Scientist: The target is large ribosomal subunit protein mL53 from Ustilaginales: MSLPASSLRQITSVHLSFAPLSSSQSARSLRLFLARLPARPPAAGMDLPEIKATTVSRDQDQCITVTYRNKQTLQFDEKAVRVGIADLVRKIEAPAKALKLKEEGL

The starting nanobody, numbered sequentially along its chain, is: EVQLVESGGGLVQPGGSLTLSCAASGFTFSDSMMAWYRQAPGKKRELVAGIINVRVGYYMDSVKGRFTISRDNAKNSVYLQMNSLRAEDTAVYYCAAGPVDSDSFDYWGQGTLVTVSS

Here is the predicted structure of the unmutated complex.
């Protein structure tokens, strides 16, 4: 499963810090988010975001840092990612949708 | 039937290199996370490196910068390139596979022995 191409066009990098064997909701949602990123471009000529994953020892140190096409970088800390995968995707997509609207003349 | 078969282990001197391979069958390889674990004599099995998809690998601090994990989905294989080997890297290395949404790996290989000794 992949993010929509419209959201992917607005994201330039994704950096995850997660506890790989943790049973926490945060660790599970971060792993699922990584798995839902496409391995190949969903459209011809489209660049994929740069992706990096690192590990942490403590659940509270887990986070995801997303850089958008306008060069804004937002960090979603452990409390922000302590949600189900659908809610995590919605949080990350919100700035991408706003950027798409700006590109369309809003 | 799920099978994970490791290969490439052996005896190597400190500072040397080895490449481990793991051939997988019996499950949907592209939908699974893969990992390498190791177990030294008398110690608990420990995670070394993992890979969620072809673009996303991660490493424990003890091996970061020295080991590289990769996967080839067309060959149903995962690899571990081990450089700058040290005596403390001596262990049986295991390939593991599991669903991305699990907190455990369901499938394990039989292991391949790596000995780092002068």
């Amino acid at each position: 499963m992949s993010l929509p191409a419209s959201s992917l066009r607005q994201i330039t990098s994704v950096h995850l810090s997660f506890a790989p064997l943790s049973s926490s909701q945060s660790a599970r949602s971060l792993r699922l988010f990584l798995a839902r990123l496409p391995a190949r471009p969903p459209a011809a000529g489209m660049d994929l975001p740069e992706i990096k994953a690192t590990t942490v020892s403590r659940d509270q140190d887990q986070c995801i840092t997303v850089t958008y096409r306008n060069k804004q970088t937002l960090q979603f800390d452990e409390k922000a990612v302590r949600v189900g995968i659908a809610d995590l995707v919605r949080k990350i997509e919100a700035p991408a949708k706003a950027l798409k609207l700006k590109e369309e003349g809003l | 039937e799920v099978q994970l078969v490791e290969s490439g282990g052996g005896l190597v001197q400190p500072g040397g290199s080895l490449t481990l391979s793991c051939a997988a069958s019996g499950f949907t390889f592209s939908d699974s996370m893969m990992a390498w674990y190791r177990q030294a004599p008398g110690k608990k099995r420990e995670l070394v490196a993992g890979i969620i998809n072809v673009r996303v690998g991660y490493y424990m601090d003890s091996v970061k910068g020295r080991f590289t994990i990769s996967r080839d989905n067309a060959k149903n294989s995962v690899y571990l390139q081990m450089n700058s080997l040290r005596a403390e890297d001596t262990a049986v290395y295991y390939c593991a596979a599991g669903p991305v949404d699990s907190d455990s790996f369901d499938y394990w290989g039989q292991g391949t022995l790596v000995t780092v000794s002068s």

Colleague: Every structure and change in binding here comes from a computational prediction, with nothing measured.

Scientist: What happens with glutamate in place of Asp101 and proline in place of Asp103, both in the binder's CDR3?

Colleague: The pair is predicted to boost binding. Asp101 rests against target Leu32 and hydrogen-bonds through its backbone to target Arg28. The glutamate's backbone bonds to target Arg31 instead, while binder Ser102 loses its own bond to that arginine. Proline keeps the contact with target Ser23 and adds Ser22. Its ring may steady CDR3 against this target loop, but the substitutions come together, so neither can take the credit alone. Both carry forward.

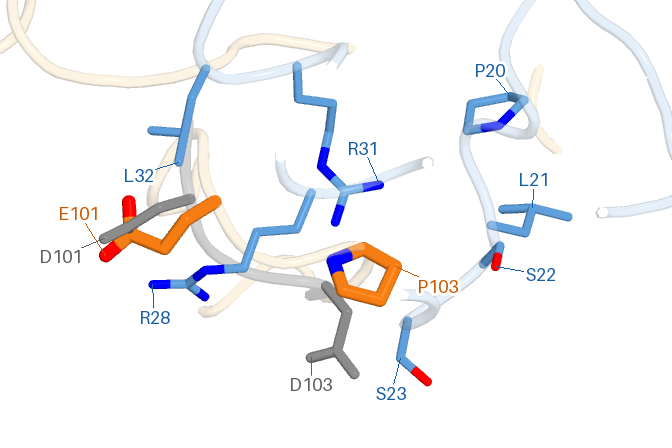
Glutamate in place of Asp101 and proline in place of Asp103 near target Ser22, Ser23, Arg28 and Arg31, with old side chains gray, new ones orange and target residues blue. Throughout, dashed lines are the polar contacts of just the one model drawn; a bond that most other predictions lack is treated as absent in the text.

Scientist: Building on that, what about glutamine in place of Glu101?

Colleague: Computed binding goes down. The backbone hydrogen bond to target Arg31 survives, and glutamine even adds a contact with target Leu32, so the contacts don't explain the drop. Glu101 stays.

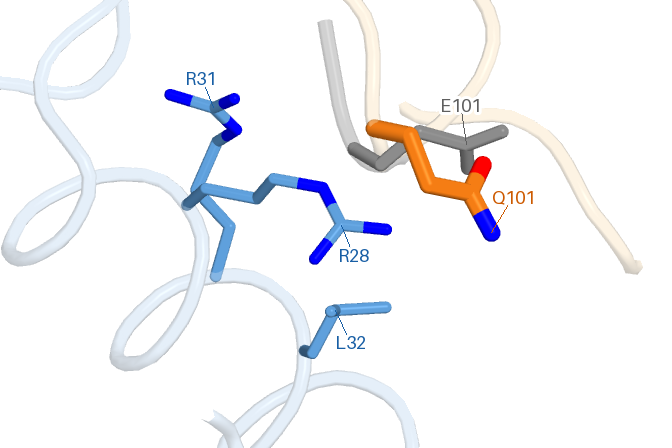
Glutamine in place of Glu101, with target Arg28, Arg31 and Leu32.

Scientist: In CDR2, how does arginine in place of Tyr58 fare?

Colleague: The modelled interaction gets much weaker. Tyrosine lies against target Phe18, Pro20, Ala53 and Thr55, whereas the arginine design cannot be placed reliably on the target. This largely nonpolar patch probably suits an aromatic ring much better than a flexible, charged chain. Tyr58 is kept.

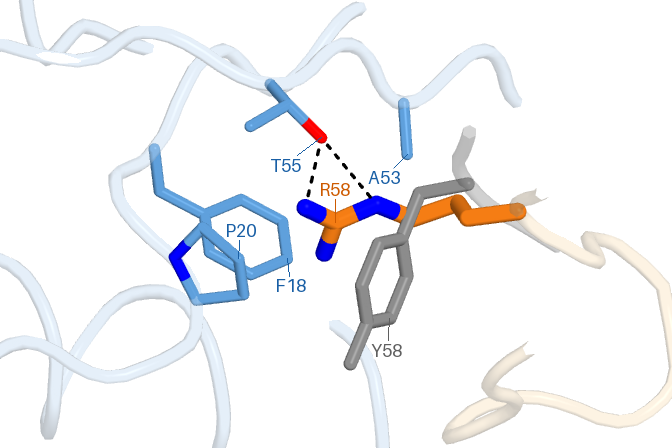
Arginine in place of Tyr58, with target Phe18, Pro20, Ala53 and Thr55.

Scientist: And methionine in place of Asn53, in the same loop?

Colleague: That design comes out behind in the prediction. Asparagine hydrogen-bonds to the backbone of target Leu34, a helix residue that methionine only grazes. Methionine's side chain cannot donate a hydrogen bond, which likely accounts for the loss, and Asn53 remains.

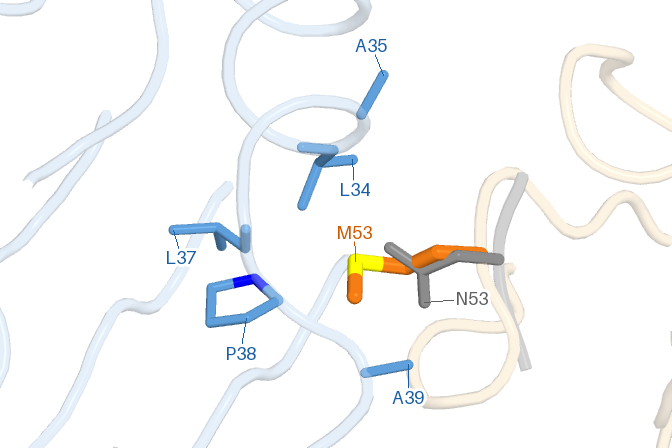
Methionine in place of Asn53, beside target Leu34, Ala35 and Leu37.

Scientist: What does aspartate in place of Ser102 do in CDR3?

Colleague: It is predicted to diminish binding, so serine stays. Either residue makes only glancing contact with target Arg31, and the added negative charge forms no salt bridge. The contacts leave the decline unexplained, but an acid near an arginine evidently need not pair with it.

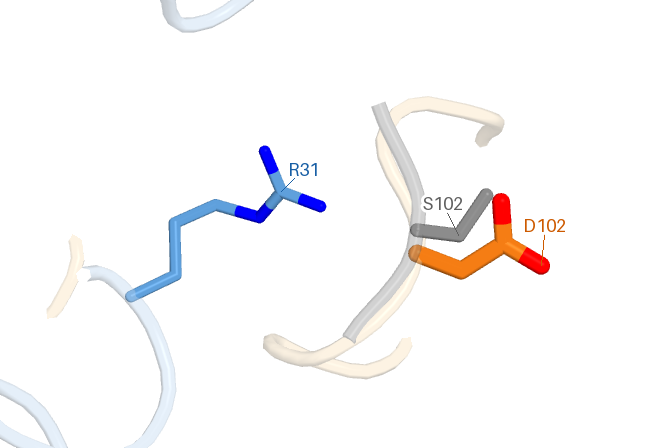
Aspartate in place of Ser102, near target Arg31.

Scientist: Next door, what about valine in place of Pro103?

Colleague: The modelled interaction gets weaker. Valine still meets target Ser22 and Ser23 and also reaches Leu21, while binder Tyr58 loses touch with target Ala53. Proline restricts the backbone more than valine does, and that may matter more than the added contact. Proline is retained.

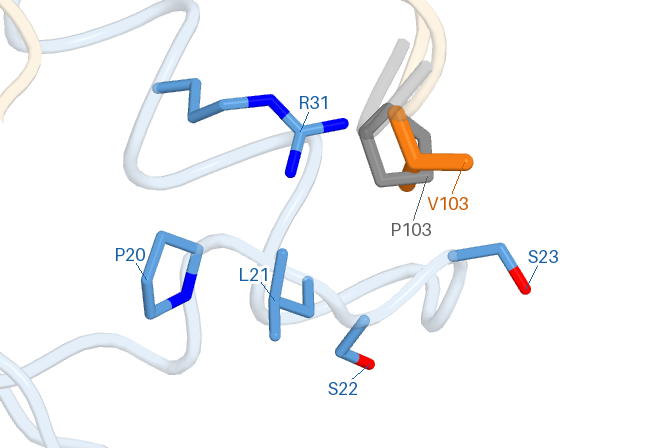
Valine in place of Pro103, alongside target Leu21, Ser22 and Ser23.

Scientist: Suppose CDR2 has phenylalanine in place of Tyr58?

Colleague: Computed binding is about the same. The ring holds on to target Pro20 and Thr55 but leaves Phe18 and Ala53, and binder Tyr59 loses its backbone bond to Thr55. Meanwhile, binder Met33 meets target Arg31, and binder Phe105 meets target Leu21. Set beside the arginine result, this suggests that the ring matters more than the hydroxyl. The best design so far keeps tyrosine.

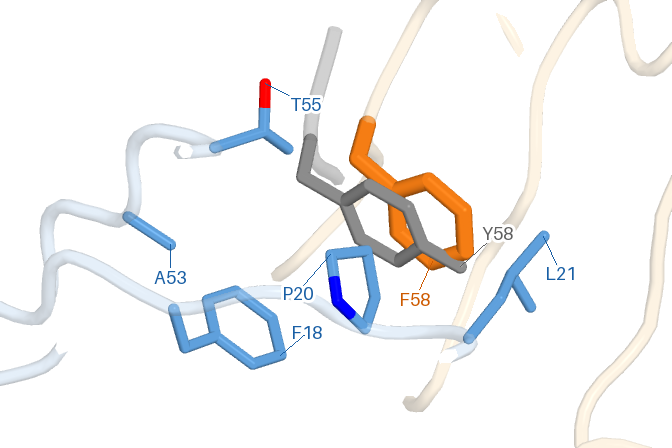
Phenylalanine in place of Tyr58, with target Phe18, Pro20, Ala53 and Thr55.

Scientist: Back in CDR3, how does serine in place of Glu101 compare?

Colleague: It comes out level in the prediction. The hydrogen bond to target Arg31 persists, since it uses the binder's backbone. Binder Pro103 gains a contact with that arginine, and binder Tyr58 loses target Ala53. Because neutral serine is tolerated, loss of charge alone cannot explain the glutamine result. Glu101 is kept.

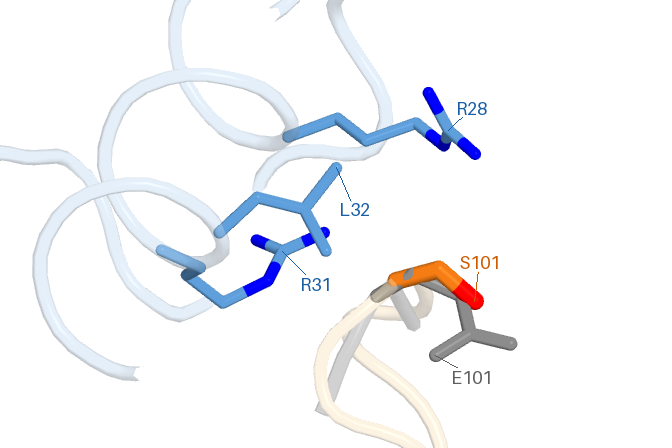
Serine in place of Glu101, near target Arg28, Arg31 and Leu32.

Scientist: What comes of isoleucine in place of Val56, in CDR2?

Colleague: Computed binding goes down. Valine nestles between Leu34 on the target's helix and Ile51 and Ala53 on its strand. Isoleucine keeps Leu34 and Ile51 but loses Ala53, and binder Pro103 slips away from target Ser22. The extra carbon may be enough to disturb a snug fit, and valine stays.

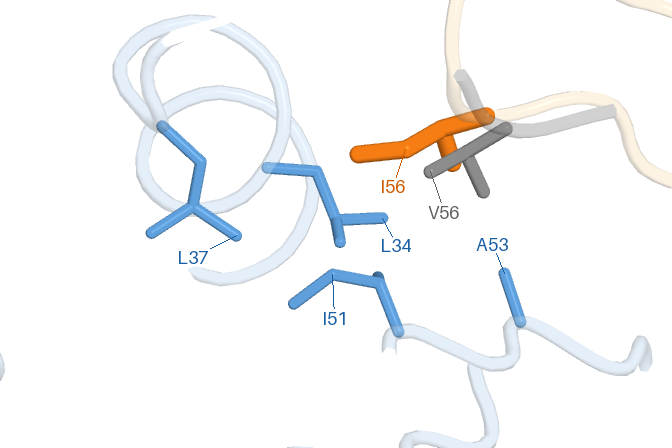
Isoleucine in place of Val56, among target Leu34, Ile51 and Ala53.

Scientist: And threonine in place of Ile52, also in CDR2?

Colleague: This design falls far behind in the prediction. Isoleucine lies along the target helix, against Arg31, Leu34 and Ala35. With threonine, no dependable arrangement of the complex emerges. A smaller, more polar side chain probably covers that surface poorly, so Ile52 remains.

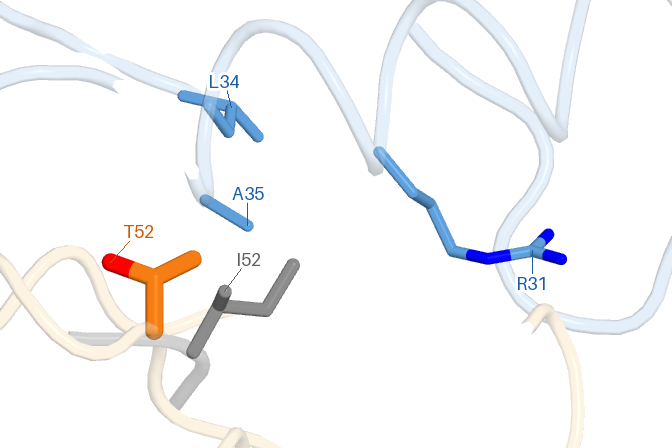
Threonine in place of Ile52, with target Arg31, Leu34 and Ala35.

Scientist: Further along that loop, what about methionine in place of Tyr59?

Colleague: The modelled interaction is essentially unchanged. The backbone hydrogen bond to target Thr55 fades to a light touch, and binder Tyr58 loses target Ala53. New framework contacts may compensate, as binder Leu47 reaches target Leu21 and binder Met60 reaches target Pro20. The substitution is not carried forward.

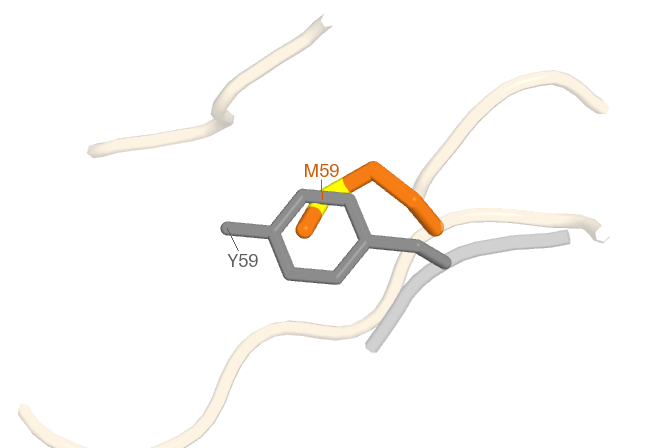
Methionine in place of Tyr59, with no target residue close enough to be drawn.

Scientist: How about alanine in place of Gly57, in CDR2 as well?

Colleague: Predicted binding holds steady. Both residues merely brush target Ala53, so the added methyl group seems to be tolerated without finding much to do. Binder Leu47 gains target Leu21, while binder Ile52 and Tyr58 lose target Arg31 and Ala53, respectively. Glycine stays.

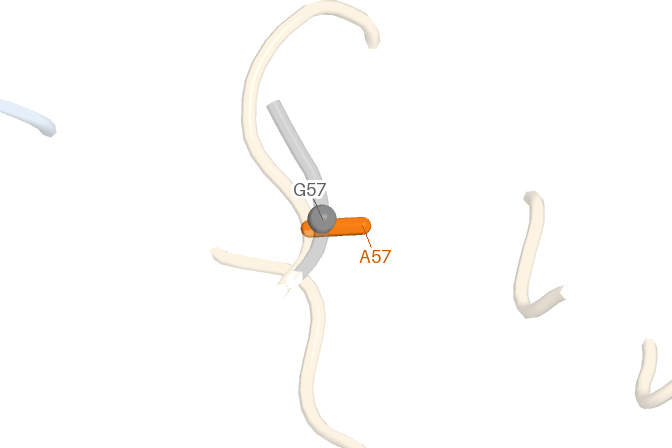
Alanine in place of Gly57, with no target residue near enough to show.

Scientist: What is the effect of leucine in place of Pro103, in CDR3?

Colleague: It is predicted to diminish binding sharply. Leucine retains target Ser22 and Ser23 and adds Arg31, so lost contacts don't account for it. As with valine, a hydrophobic replacement touches more of the target yet does worse. That points toward proline's compact shape or its backbone constraint, and the best design so far keeps it.

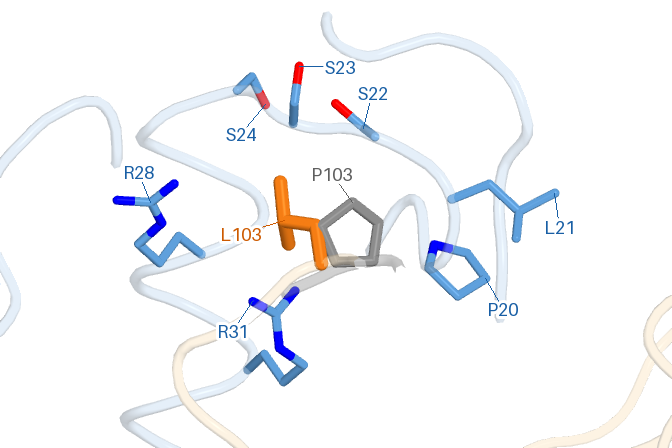
Leucine in place of Pro103, near target Ser22, Ser23 and Arg31.

Scientist: And isoleucine in place of Val100, in the same loop?

Colleague: The modelled interaction gets stronger. Valine touches target Leu32 and Ala35 and hydrogen-bonds through its backbone to Arg31. Isoleucine preserves all of that and also leans against Arg31. The helix surface apparently has room for an extra carbon here, although the same exchange is unfavorable at binder position 56. Ile100 joins the best design so far.

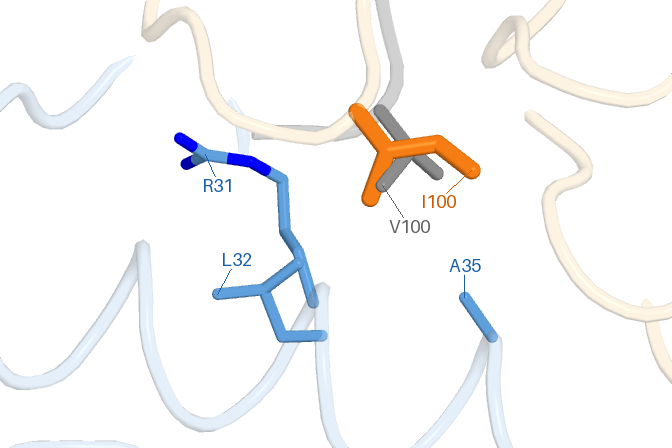
Isoleucine in place of Val100, with target Arg31, Leu32 and Ala35.

Scientist: In CDR1, what happens with glutamate in place of Met33?

Colleague: Computed binding goes up. Methionine hardly reaches target Arg31, whereas glutamate forms a salt bridge with it. Binder Leu47 and Met60 also gain target Leu21 and Pro20, respectively, while binder Tyr58 loses target Ala53 and binder Glu101 gives up its backbone bond to Arg31. The charge pairing plausibly outweighs those losses, with this acid better placed than aspartate at binder position 102. Glu33 carries forward.

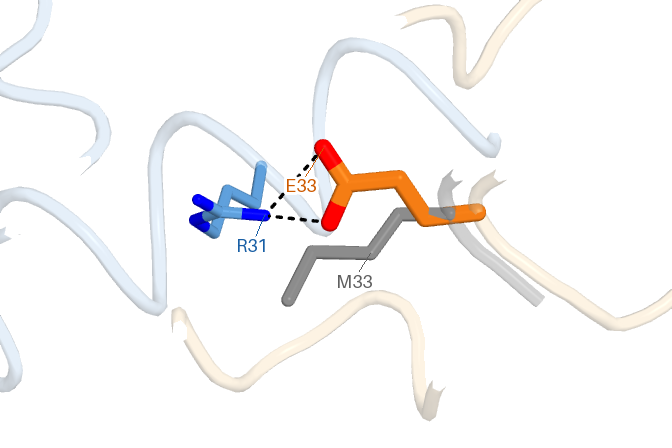
Glutamate in place of Met33, beside target Arg31.

Scientist: What about lysine in place of Arg55 together with tryptophan in place of Tyr59, both in CDR2?

Colleague: That design comes out far behind in the prediction. Arg55 stretches across target Ala39, Leu48 and Ile51 and hydrogen-bonds to the backbone of Pro49, while the backbone of Tyr59 bonds to target Thr55. With both replaced, the binder's position becomes uncertain. Lysine lacks arginine's broad hydrogen-bonding group, and tryptophan adds bulk, so either or both could be responsible. Neither is kept.

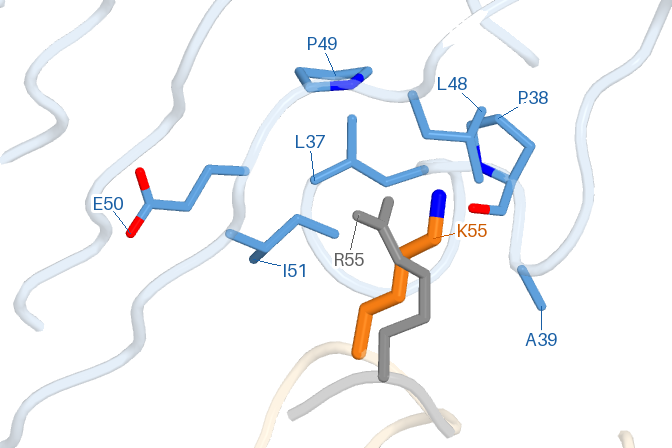
Lysine in place of Arg55, laid onto the earlier design's pose, with target Ala39, Leu48, Pro49 and Ile51.

Scientist: Which design is best overall?

Colleague: The one with glutamate in place of Met33, isoleucine in place of Val100, glutamate in place of Asp101 and proline in place of Asp103. It comes out far ahead of the starting nanobody in the prediction, and its interface is modelled with confidence.

Its sequence is: EVQLVESGGGLVQPGGSLTLSCAASGFTFSDSEMAWYRQAPGKKRELVAGIINVRVGYYMDSVKGRFTISRDNAKNSVYLQMNSLRAEDTAVYYCAAGPIESPSFDYWGQGTLVTVSS

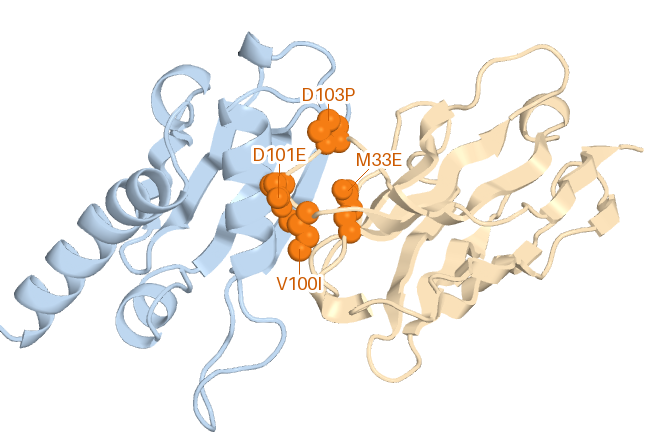
The whole final complex, with the target pale blue, the binder pale orange and the side chains that differ from the start as orange spheres.

Scientist: So what does this target want from a binder?

Colleague: Along the target helix, the predictions favor nonpolar cover from binder Ile52 and Ile100, plus well-placed polar groups. Binder Glu33 pairs with target Arg31, and binder Asn53 hydrogen-bonds to the backbone of target Leu34 and Leu37.

On the target's strands and loops, they favor compact valine at binder position 56, an aromatic ring at 58 against target Pro20 and Thr55, and proline at 103 against target Leu21 to Ser23. Binder Arg55 looks worth keeping for its bond to target Pro49, though its effect is never isolated. Binder positions 57, 59 and 101 allow some latitude, accepting alanine, methionine and serine, respectively.

In the binder, the predictions weigh most heavily against threonine at 52, arginine at 58, leucine at 103, and lysine at 55 combined with tryptophan at 59. They also disfavor methionine at 53, isoleucine at 56, glutamine at 101, aspartate at 102 and valine at 103. Extra bulk or charge seems to help only where it fits the local shape or reaches a partner.